The binder, a nanobody, covers a surface of ribosome maturation factor RimM from Thermosynechococcus vestitus formed mainly by loops and the edge of a helix. All structures and binding effects described here are predicted by computation, not measured in a laboratory.

Target: MVTPFPEVSEWLCIGQIVGAHGLRGEVKVKPFSDFPERFTVPGCRWLRSPRQPQPYAVTLLRGRFLPRAEQFVVTFAEISDRTAAEALKGAEILVPASDRPPLAANEYHLMDLIGLAVYHQGERVGEVVGLVNAGNDLLEVQLLDPAPKAPQSVYIPFVPAIVPVVDLAARRIEIDPPLGLLP

Starting nanobody: QVQLQESGGGLVQAGGSLRLSCAASGSISPFSEMGWYRQAPGKEREFVAGITSDGSTNYADSVKGRFTISRDNAKNTVYLQMNSLKPEDTAVYYCAVVDFYGPDDVDDEDDEFVYWGQGTQVTVSS

Predicted structure:
């Protein structure tokens, strides 16, 4: 995912630091987002507080959910002891409003999938041209050499059993469809 | 109820060493963290060092390389070895234990209980 380069014009508050956790600089976070990846996937976040109202960047290293408290315990690289963590009480955790939630394992942005070569049993059979949701996600694959009077595209369920390999570095997908799905 | 008793403070010349001890009486969880804070006259109490039950440590920048925290889980005792002491280290040193409810305690998982010792004076003369 690429944030537009020139500016961050709007902020989304994804949670609030409610206190320190332990002695090693972890913080407890009340989440305002339904996406746990906001608090667990490493990367840049921003903080804002009454003492420091201009948002500033911090580096999330890891987080874990406390289900009874319905809070996350989060580690930031810049916060290494309890005194520093206590000073953050009340701070808001921000992301740019245009930012999409971080991807979980085996999730993909549509733009990364467009144009991937599609292979079946070692042979290239087509290219990804889209993604359609019809109750579940379906890859739209344009066939390389469709039979006469056959459809030029097929719809492949985007699940691990049918799409076992997505290799963004090699720009290819390997499919294992059930019989009859391909012409 | 956890009670903490510090020992090992005293007067020492700059460049000298002291070893602080803090014994915890009562039950603490296997996930507890133990540590040391200090408070110089007219200043706020500040973190010095912490240690988890599995031995992971962290230190304030002002003491890194000079102080070593260690822990004996069988005795529920935490130690602070203070070397190369400076007059700026003069303070009352407080033992701290942060105890957490574990998975078997259903009351409130986000609760931590912080227990403090009475403090032990460390004075470093120039």

Numbering runs sequentially along each chain, not by an antibody scheme. Initially, binder Glu33, Tyr37, Val98 and Phe100 gather around the target's His21–Leu23 loop, and binder Thr52 and Asn58 meet target Arg24. In CDR3, Val106 and Asp110 rest against target Arg68 and Ala69, while Glu112 bonds to the target's Gly22 backbone and Arg82. Each candidate makes replacements in the parent, the best binder so far.

## Candidate 1

Replacing Val98 to Gln, Phe100 to Ser and Asp110 to Ile, all in CDR3, is predicted to impair binding severely. No reliable placement emerges. The first two replacements put polar groups where nonpolar ones covered target His21, Gly22 and Leu23, a plausible cost.

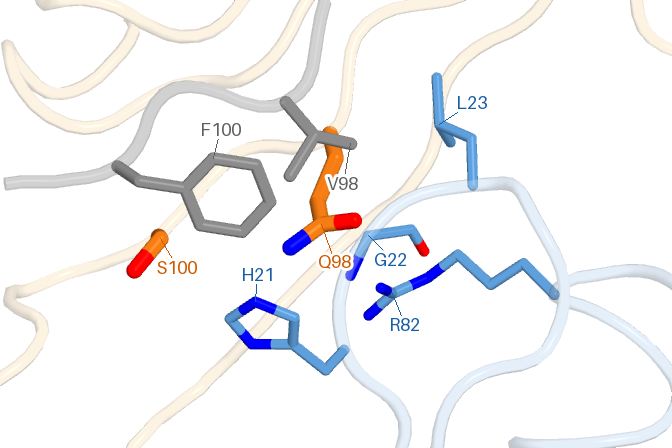
Val98 to Gln and Phe100 to Ser near target His21, Gly22 and Leu23, with old side chains gray, new ones orange and target residues blue. Each close-up shows one of several predicted models, with close polar atoms joined by dashes; a bond that most other predictions lack is treated as absent in the text.

## Candidate 2

With Gly50 to Arg, Gly102 to Glu and Glu109 to Asp, the candidate comes out far behind in the prediction. Its position on the target is uncertain. Gly50, in CDR2, only grazes target Leu23, but a long, charged arginine may not fit there.

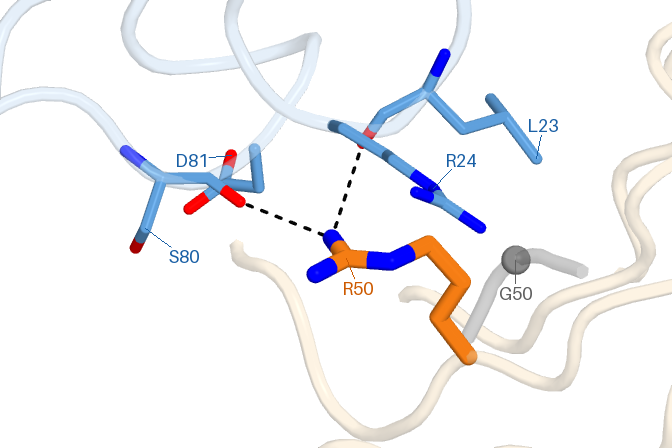
Gly50 to Arg near target Leu23, Arg24, Ser80 and Asp81.

## Candidate 3

Together, Pro103 to Asp, Glu109 to Asp and Val114 to Leu are computed to be favorable. Where Glu109 only brushed target Leu66, the shorter Asp109 nestles against target Leu66 and Arg68 and hydrogen-bonds to the backbone of Arg68 and Ala69. Position 103 still lacks a steady contact, and 114 still just skims target Arg82. Asp109 is thus the likeliest contributor, though it did not rescue candidate 2. This becomes the parent.

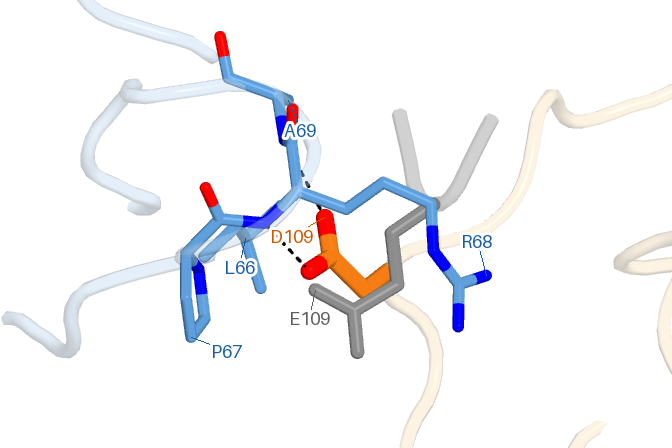
Glu109 to Asp beside target Leu66, Pro67, Arg68 and Ala69.

## Candidate 4

Glu33 to Asn, Val98 to Leu and Asp110 to Glu put the candidate far behind in the prediction. No dependable complex is modelled. In the parent, CDR1's Glu33 hydrogen-bonds to the target's Leu23 backbone. Asparagine removes a like charge near target Glu26 but may not reach that backbone, and leucine may crowd target Gly22 and Leu23.

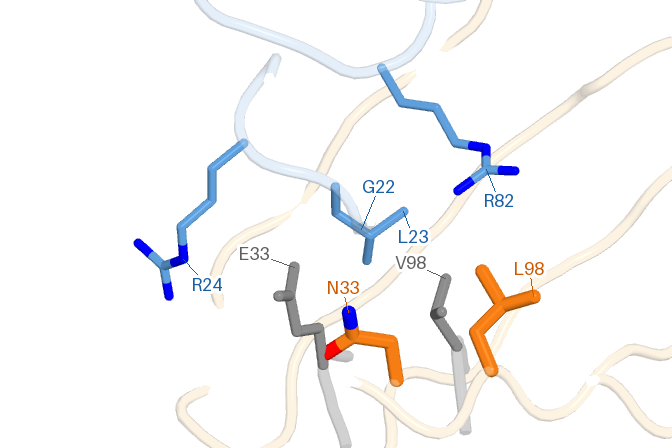
Glu33 to Asn and Val98 to Leu near target Gly22, Leu23 and Arg24.

## Candidate 5

The combination of Phe100 to Tyr, Asp110 to Pro and Glu112 to Asp is computed to be strongly unfavorable. The binder finds no clear placement. Aspartate may be too short to link the target's Gly22 backbone and Arg82 as Glu112 does, while proline removes an acid beside target Arg68.

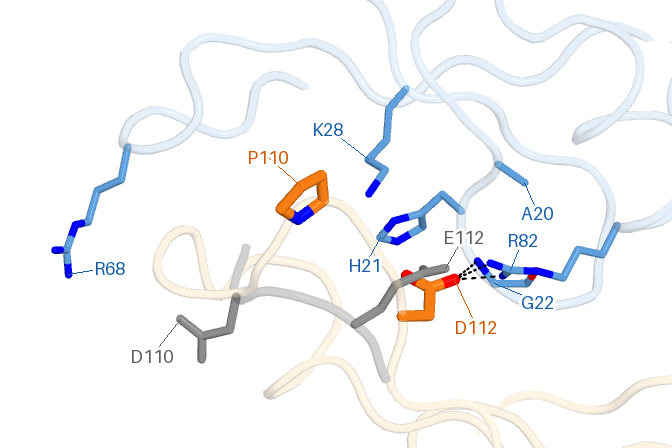
Glu112 to Asp and Asp110 to Pro near target Gly22, Arg68 and Arg82.

## Candidate 6

Val106 to Ser, Asp107 to Tyr and Asp111 to Gly are predicted to improve binding. None of these CDR3 positions held a steady contact in the parent. Now Tyr107 hydrogen-bonds to target Arg64, Ser106 lightly touches target Leu66 and Arg68, and Gly111 stays clear.

Elsewhere, binder Asp103 gains a salt bridge to target Arg68, and binder Phe100 and Glu112 settle against target Gly22 and His21, respectively. These indirect gains suggest a better-seated loop, perhaps helped by glycine's flexibility. This is the new parent.

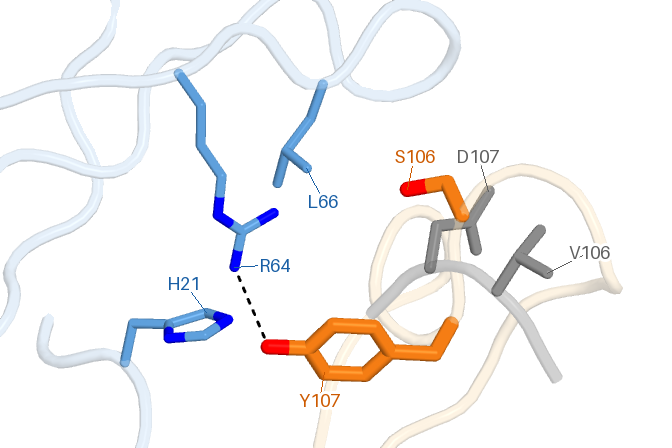
Asp107 to Tyr and Val106 to Ser near target His21, Arg64 and Leu66.

## Candidate 7

Val98 to Tyr, Gly102 to Glu and Asp110 to Glu are predicted to impair binding greatly. Tyr98 reaches beyond valine's contacts to target His21 and Arg82, and Glu102 pairs with target Arg64, but the binder shifts. Binder positions 103 and 110 lose their salt bridges to target Arg68, and Tyr107 its bond to target Arg64. The larger side chains apparently gain contacts by displacing existing ones.

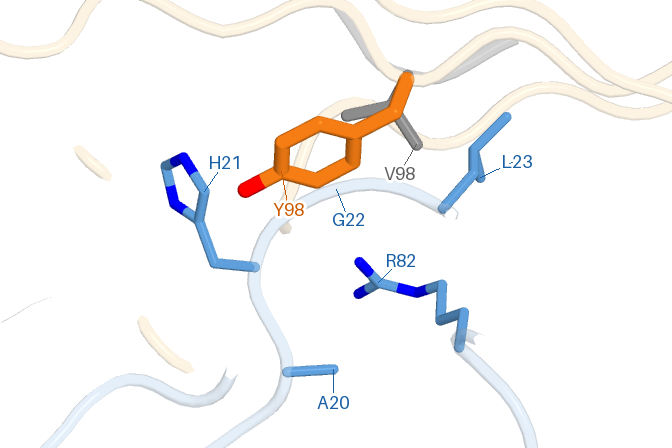
Val98 to Tyr near target His21, Gly22, Leu23 and Arg82.

## Candidate 8

A candidate carrying Asp103 to Tyr, Asp109 to Thr and Leu114 to Ile comes out far behind in the prediction. Neutral Tyr103 cannot keep the salt bridge to target Arg68, Thr109 loses the backbone bonds to target Arg68 and Ala69, and Ile114 loosens from target Arg82. Binder Asp108 also loses a hydrogen bond to target His21, suggesting wider disruption of CDR3.

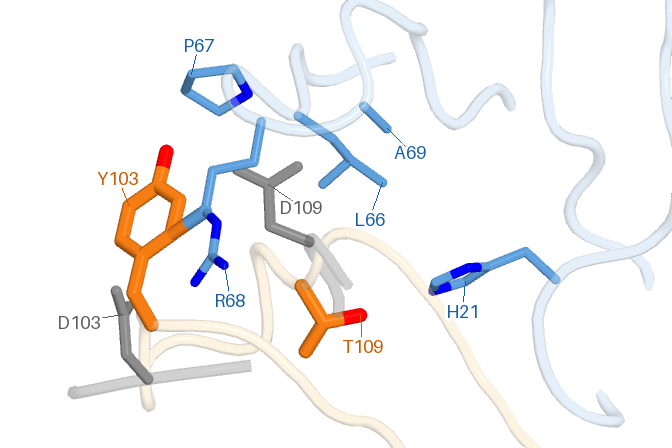
Asp109 to Thr and Asp103 to Tyr near target Leu66, Arg68 and Ala69.

## Candidate 9

Thr52 to Ala, Asn58 to His and Phe100 to Tyr are computed to be unfavorable. In CDR2, the small Ala52 no longer reaches target Arg24, while His58 keeps that contact but drops the bond to the target's Ser80 backbone. Tyr100 retains target His21 but not Gly22. A new bond from binder Tyr37 to the target's Arg82 backbone apparently fails to compensate.

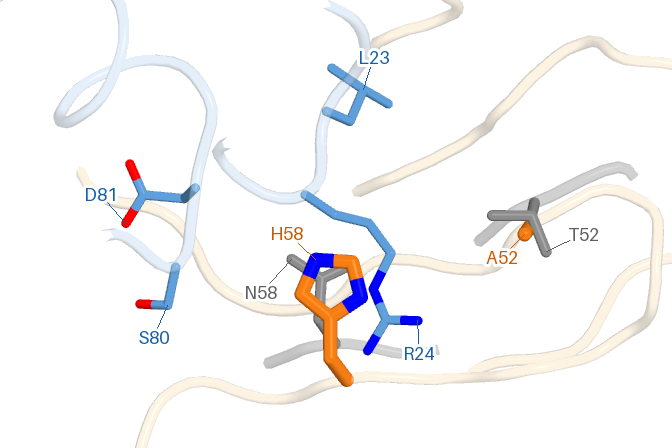
Asn58 to His and Thr52 to Ala near target Arg24, Ser80 and Asp81.

## Candidate 10

With Tyr107 to Asp, Asp109 to Glu and Asp110 to Glu, the design falls behind in the prediction. Glu110 preserves the salt bridge to target Arg68. However, Glu109 trades the target backbone bonds for one to target His21, and both position 107 and binder Asp108 lose hold of target Arg64. Reach and placement seem to matter more than added negative charge.

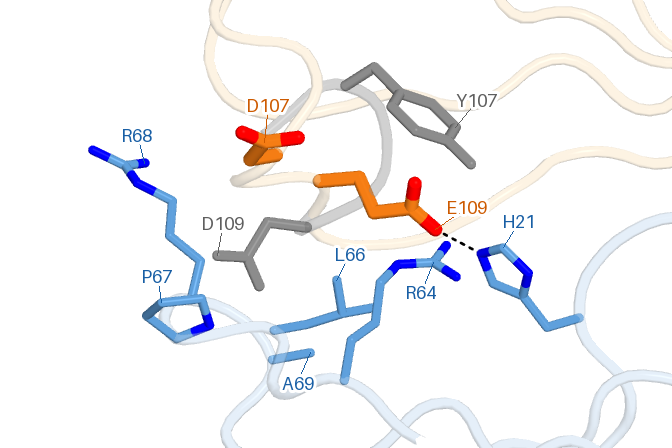
Asp109 to Glu and Tyr107 to Asp near target His21, Arg64 and Arg68.

## Candidate 11

Gly35 to Asn, Ala96 to Val and Asp110 to Val are predicted to impair binding sharply. Asn35 and Val96 both add contact with target Leu23, but uncharged Val110 gives up the salt bridge to target Arg68. Binder Asn58 also leaves target Arg24, and Asp109 loses its bond to target Ala69. Extra bulk around that leucine may unseat neighboring contacts.

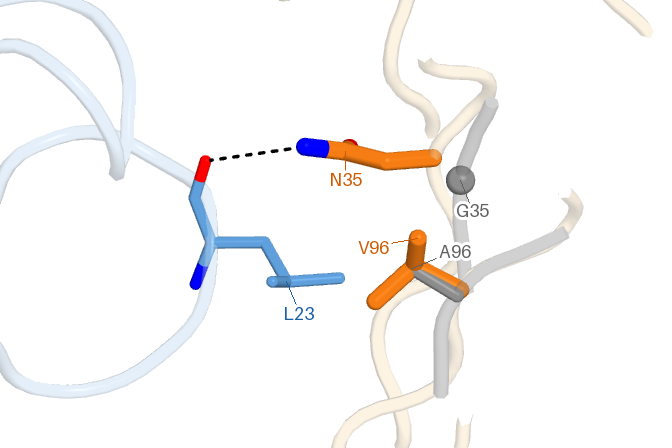
Gly35 to Asn and Ala96 to Val beside target Leu23.

## Candidate 12

The set Glu33 to Val, Ser56 to Phe and Glu112 to Tyr is computed to be highly unfavorable. No trustworthy arrangement results. Valine's side chain cannot hydrogen-bond to the target's Leu23 backbone, and tyrosine cannot form a salt bridge with target Arg82. Phe56's effect near target Arg24 is unclear.

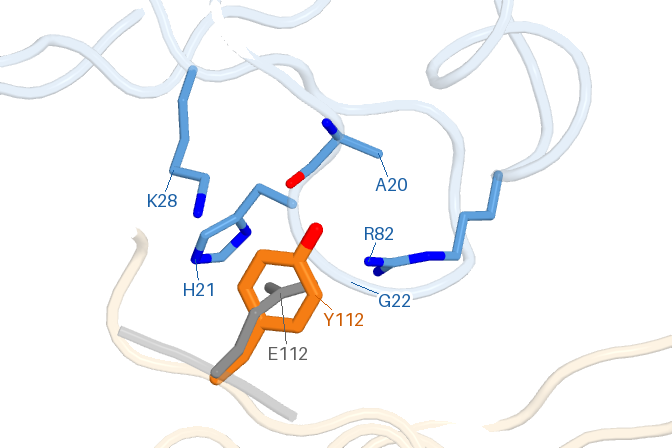
Glu112 to Tyr near target His21, Gly22 and Arg82, with the variant laid onto the parent's pose.

## Candidate 13

Phe100 to Gln, Gly102 to Tyr and Leu114 to Asn leave the candidate far behind in the prediction. Its placement is unresolved. Polar amides replace the ring against target His21 and Gly22 and the leucine against target Arg82, probably sacrificing nonpolar packing.

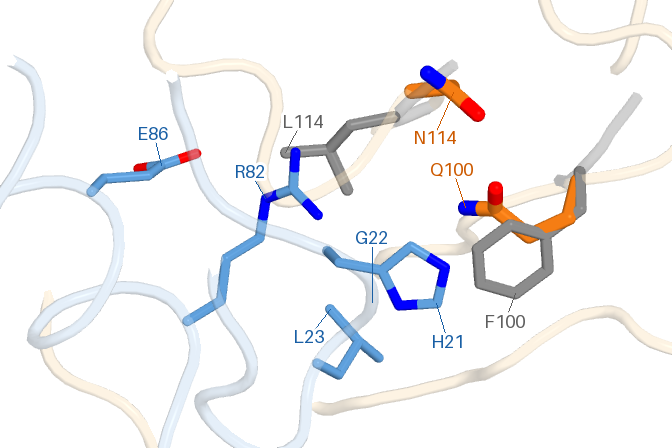
Phe100 to Gln and Leu114 to Asn near target His21, Gly22 and Arg82, with the variant laid onto the parent's pose.

## Candidate 14

For Thr52 to Val, Val98 to Ser and Glu112 to Asn, the computed effect is strongly unfavorable. The model settles on no convincing complex. Serine offers less surface to target Gly22 and Leu23, and the short, neutral asparagine cannot reproduce the ion pair with target Arg82.

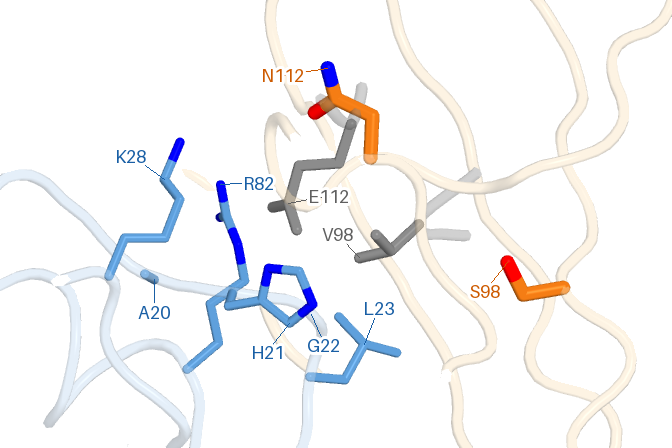
Glu112 to Asn and Val98 to Ser near target Gly22, Leu23 and Arg82.

## Candidate 15

Asp103 to Pro, Asp109 to Glu and Phe113 to Tyr are predicted to impair binding heavily. Pro103 forfeits the salt bridge to target Arg68. Glu109 leaves the target backbone and pairs with target Arg64, which binder Tyr107 and Asp108 release, so the longer acid seems to compete with its neighbors. Position 113 makes no steady contact either way.

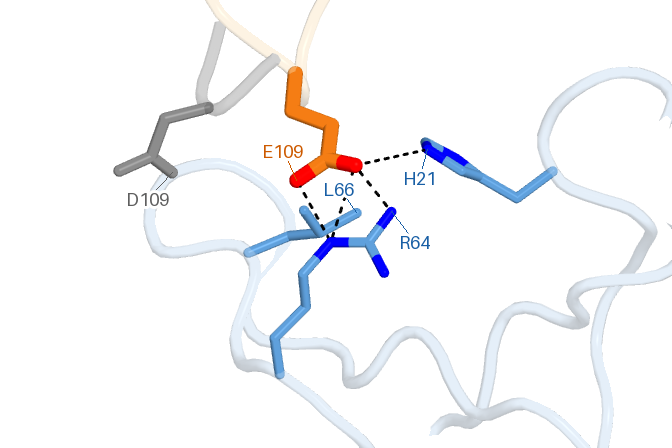
Asp109 to Glu near target His21, Arg64 and Leu66, with the parent laid onto the new pose.

## Candidate 16

With Gly102 to Leu, Asp108 to Met and Asp109 to Ala, the candidate comes out far behind in the prediction. None of the new residues holds a steady contact. Without the carboxylates, the bonds to target His21, Arg64 and the Arg68–Ala69 backbone disappear, which probably explains the loss.

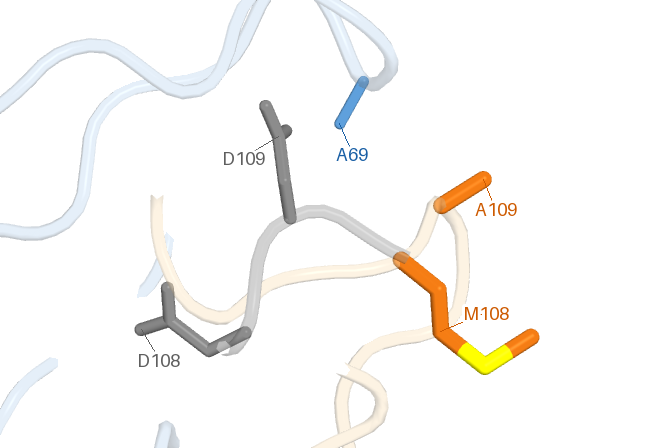
Asp109 to Ala and Asp108 to Met near target Ala69, with the parent laid onto the new pose.

## The resulting design

Candidate 6 is the best overall, far ahead of the start in the prediction and with a confidently modelled interface. It carries Pro103 to Asp, Val106 to Ser, Asp107 to Tyr, Glu109 to Asp, Asp111 to Gly and Val114 to Leu.

Final sequence: QVQLQESGGGLVQAGGSLRLSCAASGSISPFSEMGWYRQAPGKEREFVAGITSDGSTNYADSVKGRFTISRDNAKNTVYLQMNSLKPEDTAVYYCAVVDFYGDDDSYDDDGEFLYWGQGTQVTVSS

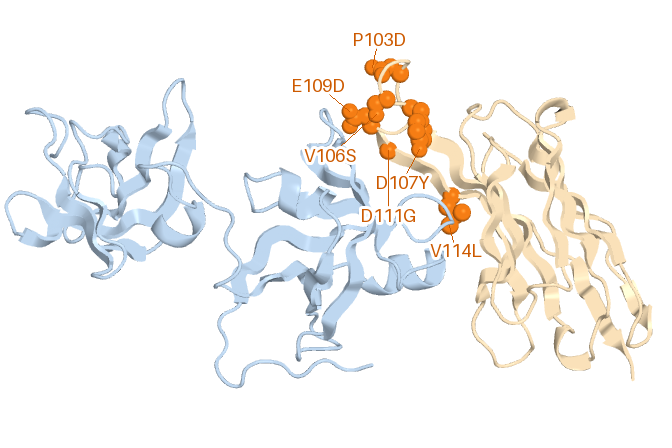
The final complex, with the target pale blue, the binder pale orange and side chains that differ from the start as orange spheres.

## What this target wants

Because replacements come in groups, individual preferences are inferences. The predictions favor precisely placed CDR3 acids: Asp103 and Asp110 for target Arg68, Asp108 for target His21 and Arg64, the short Asp109 for the target's Arg68–Ala69 backbone, and the longer Glu112 for target Gly22 and Arg82. Binder Tyr107 adds a hydrogen bond to target Arg64.

Around the target's His21–Leu23 loop, they favor a compact nonpolar Val98, an aromatic Phe100 and the backbone-bonding Glu33. Binder Thr52 and Asn58 cover target Arg24, while Phe47 and Leu114 lie against target Asp81 and Arg82, respectively.

They disfavor neutralizing those acids, lengthening Asp109, shortening Glu112, making positions 98 and 100 polar, or adding bulk around target Leu23, where new contacts can come at the expense of established ones.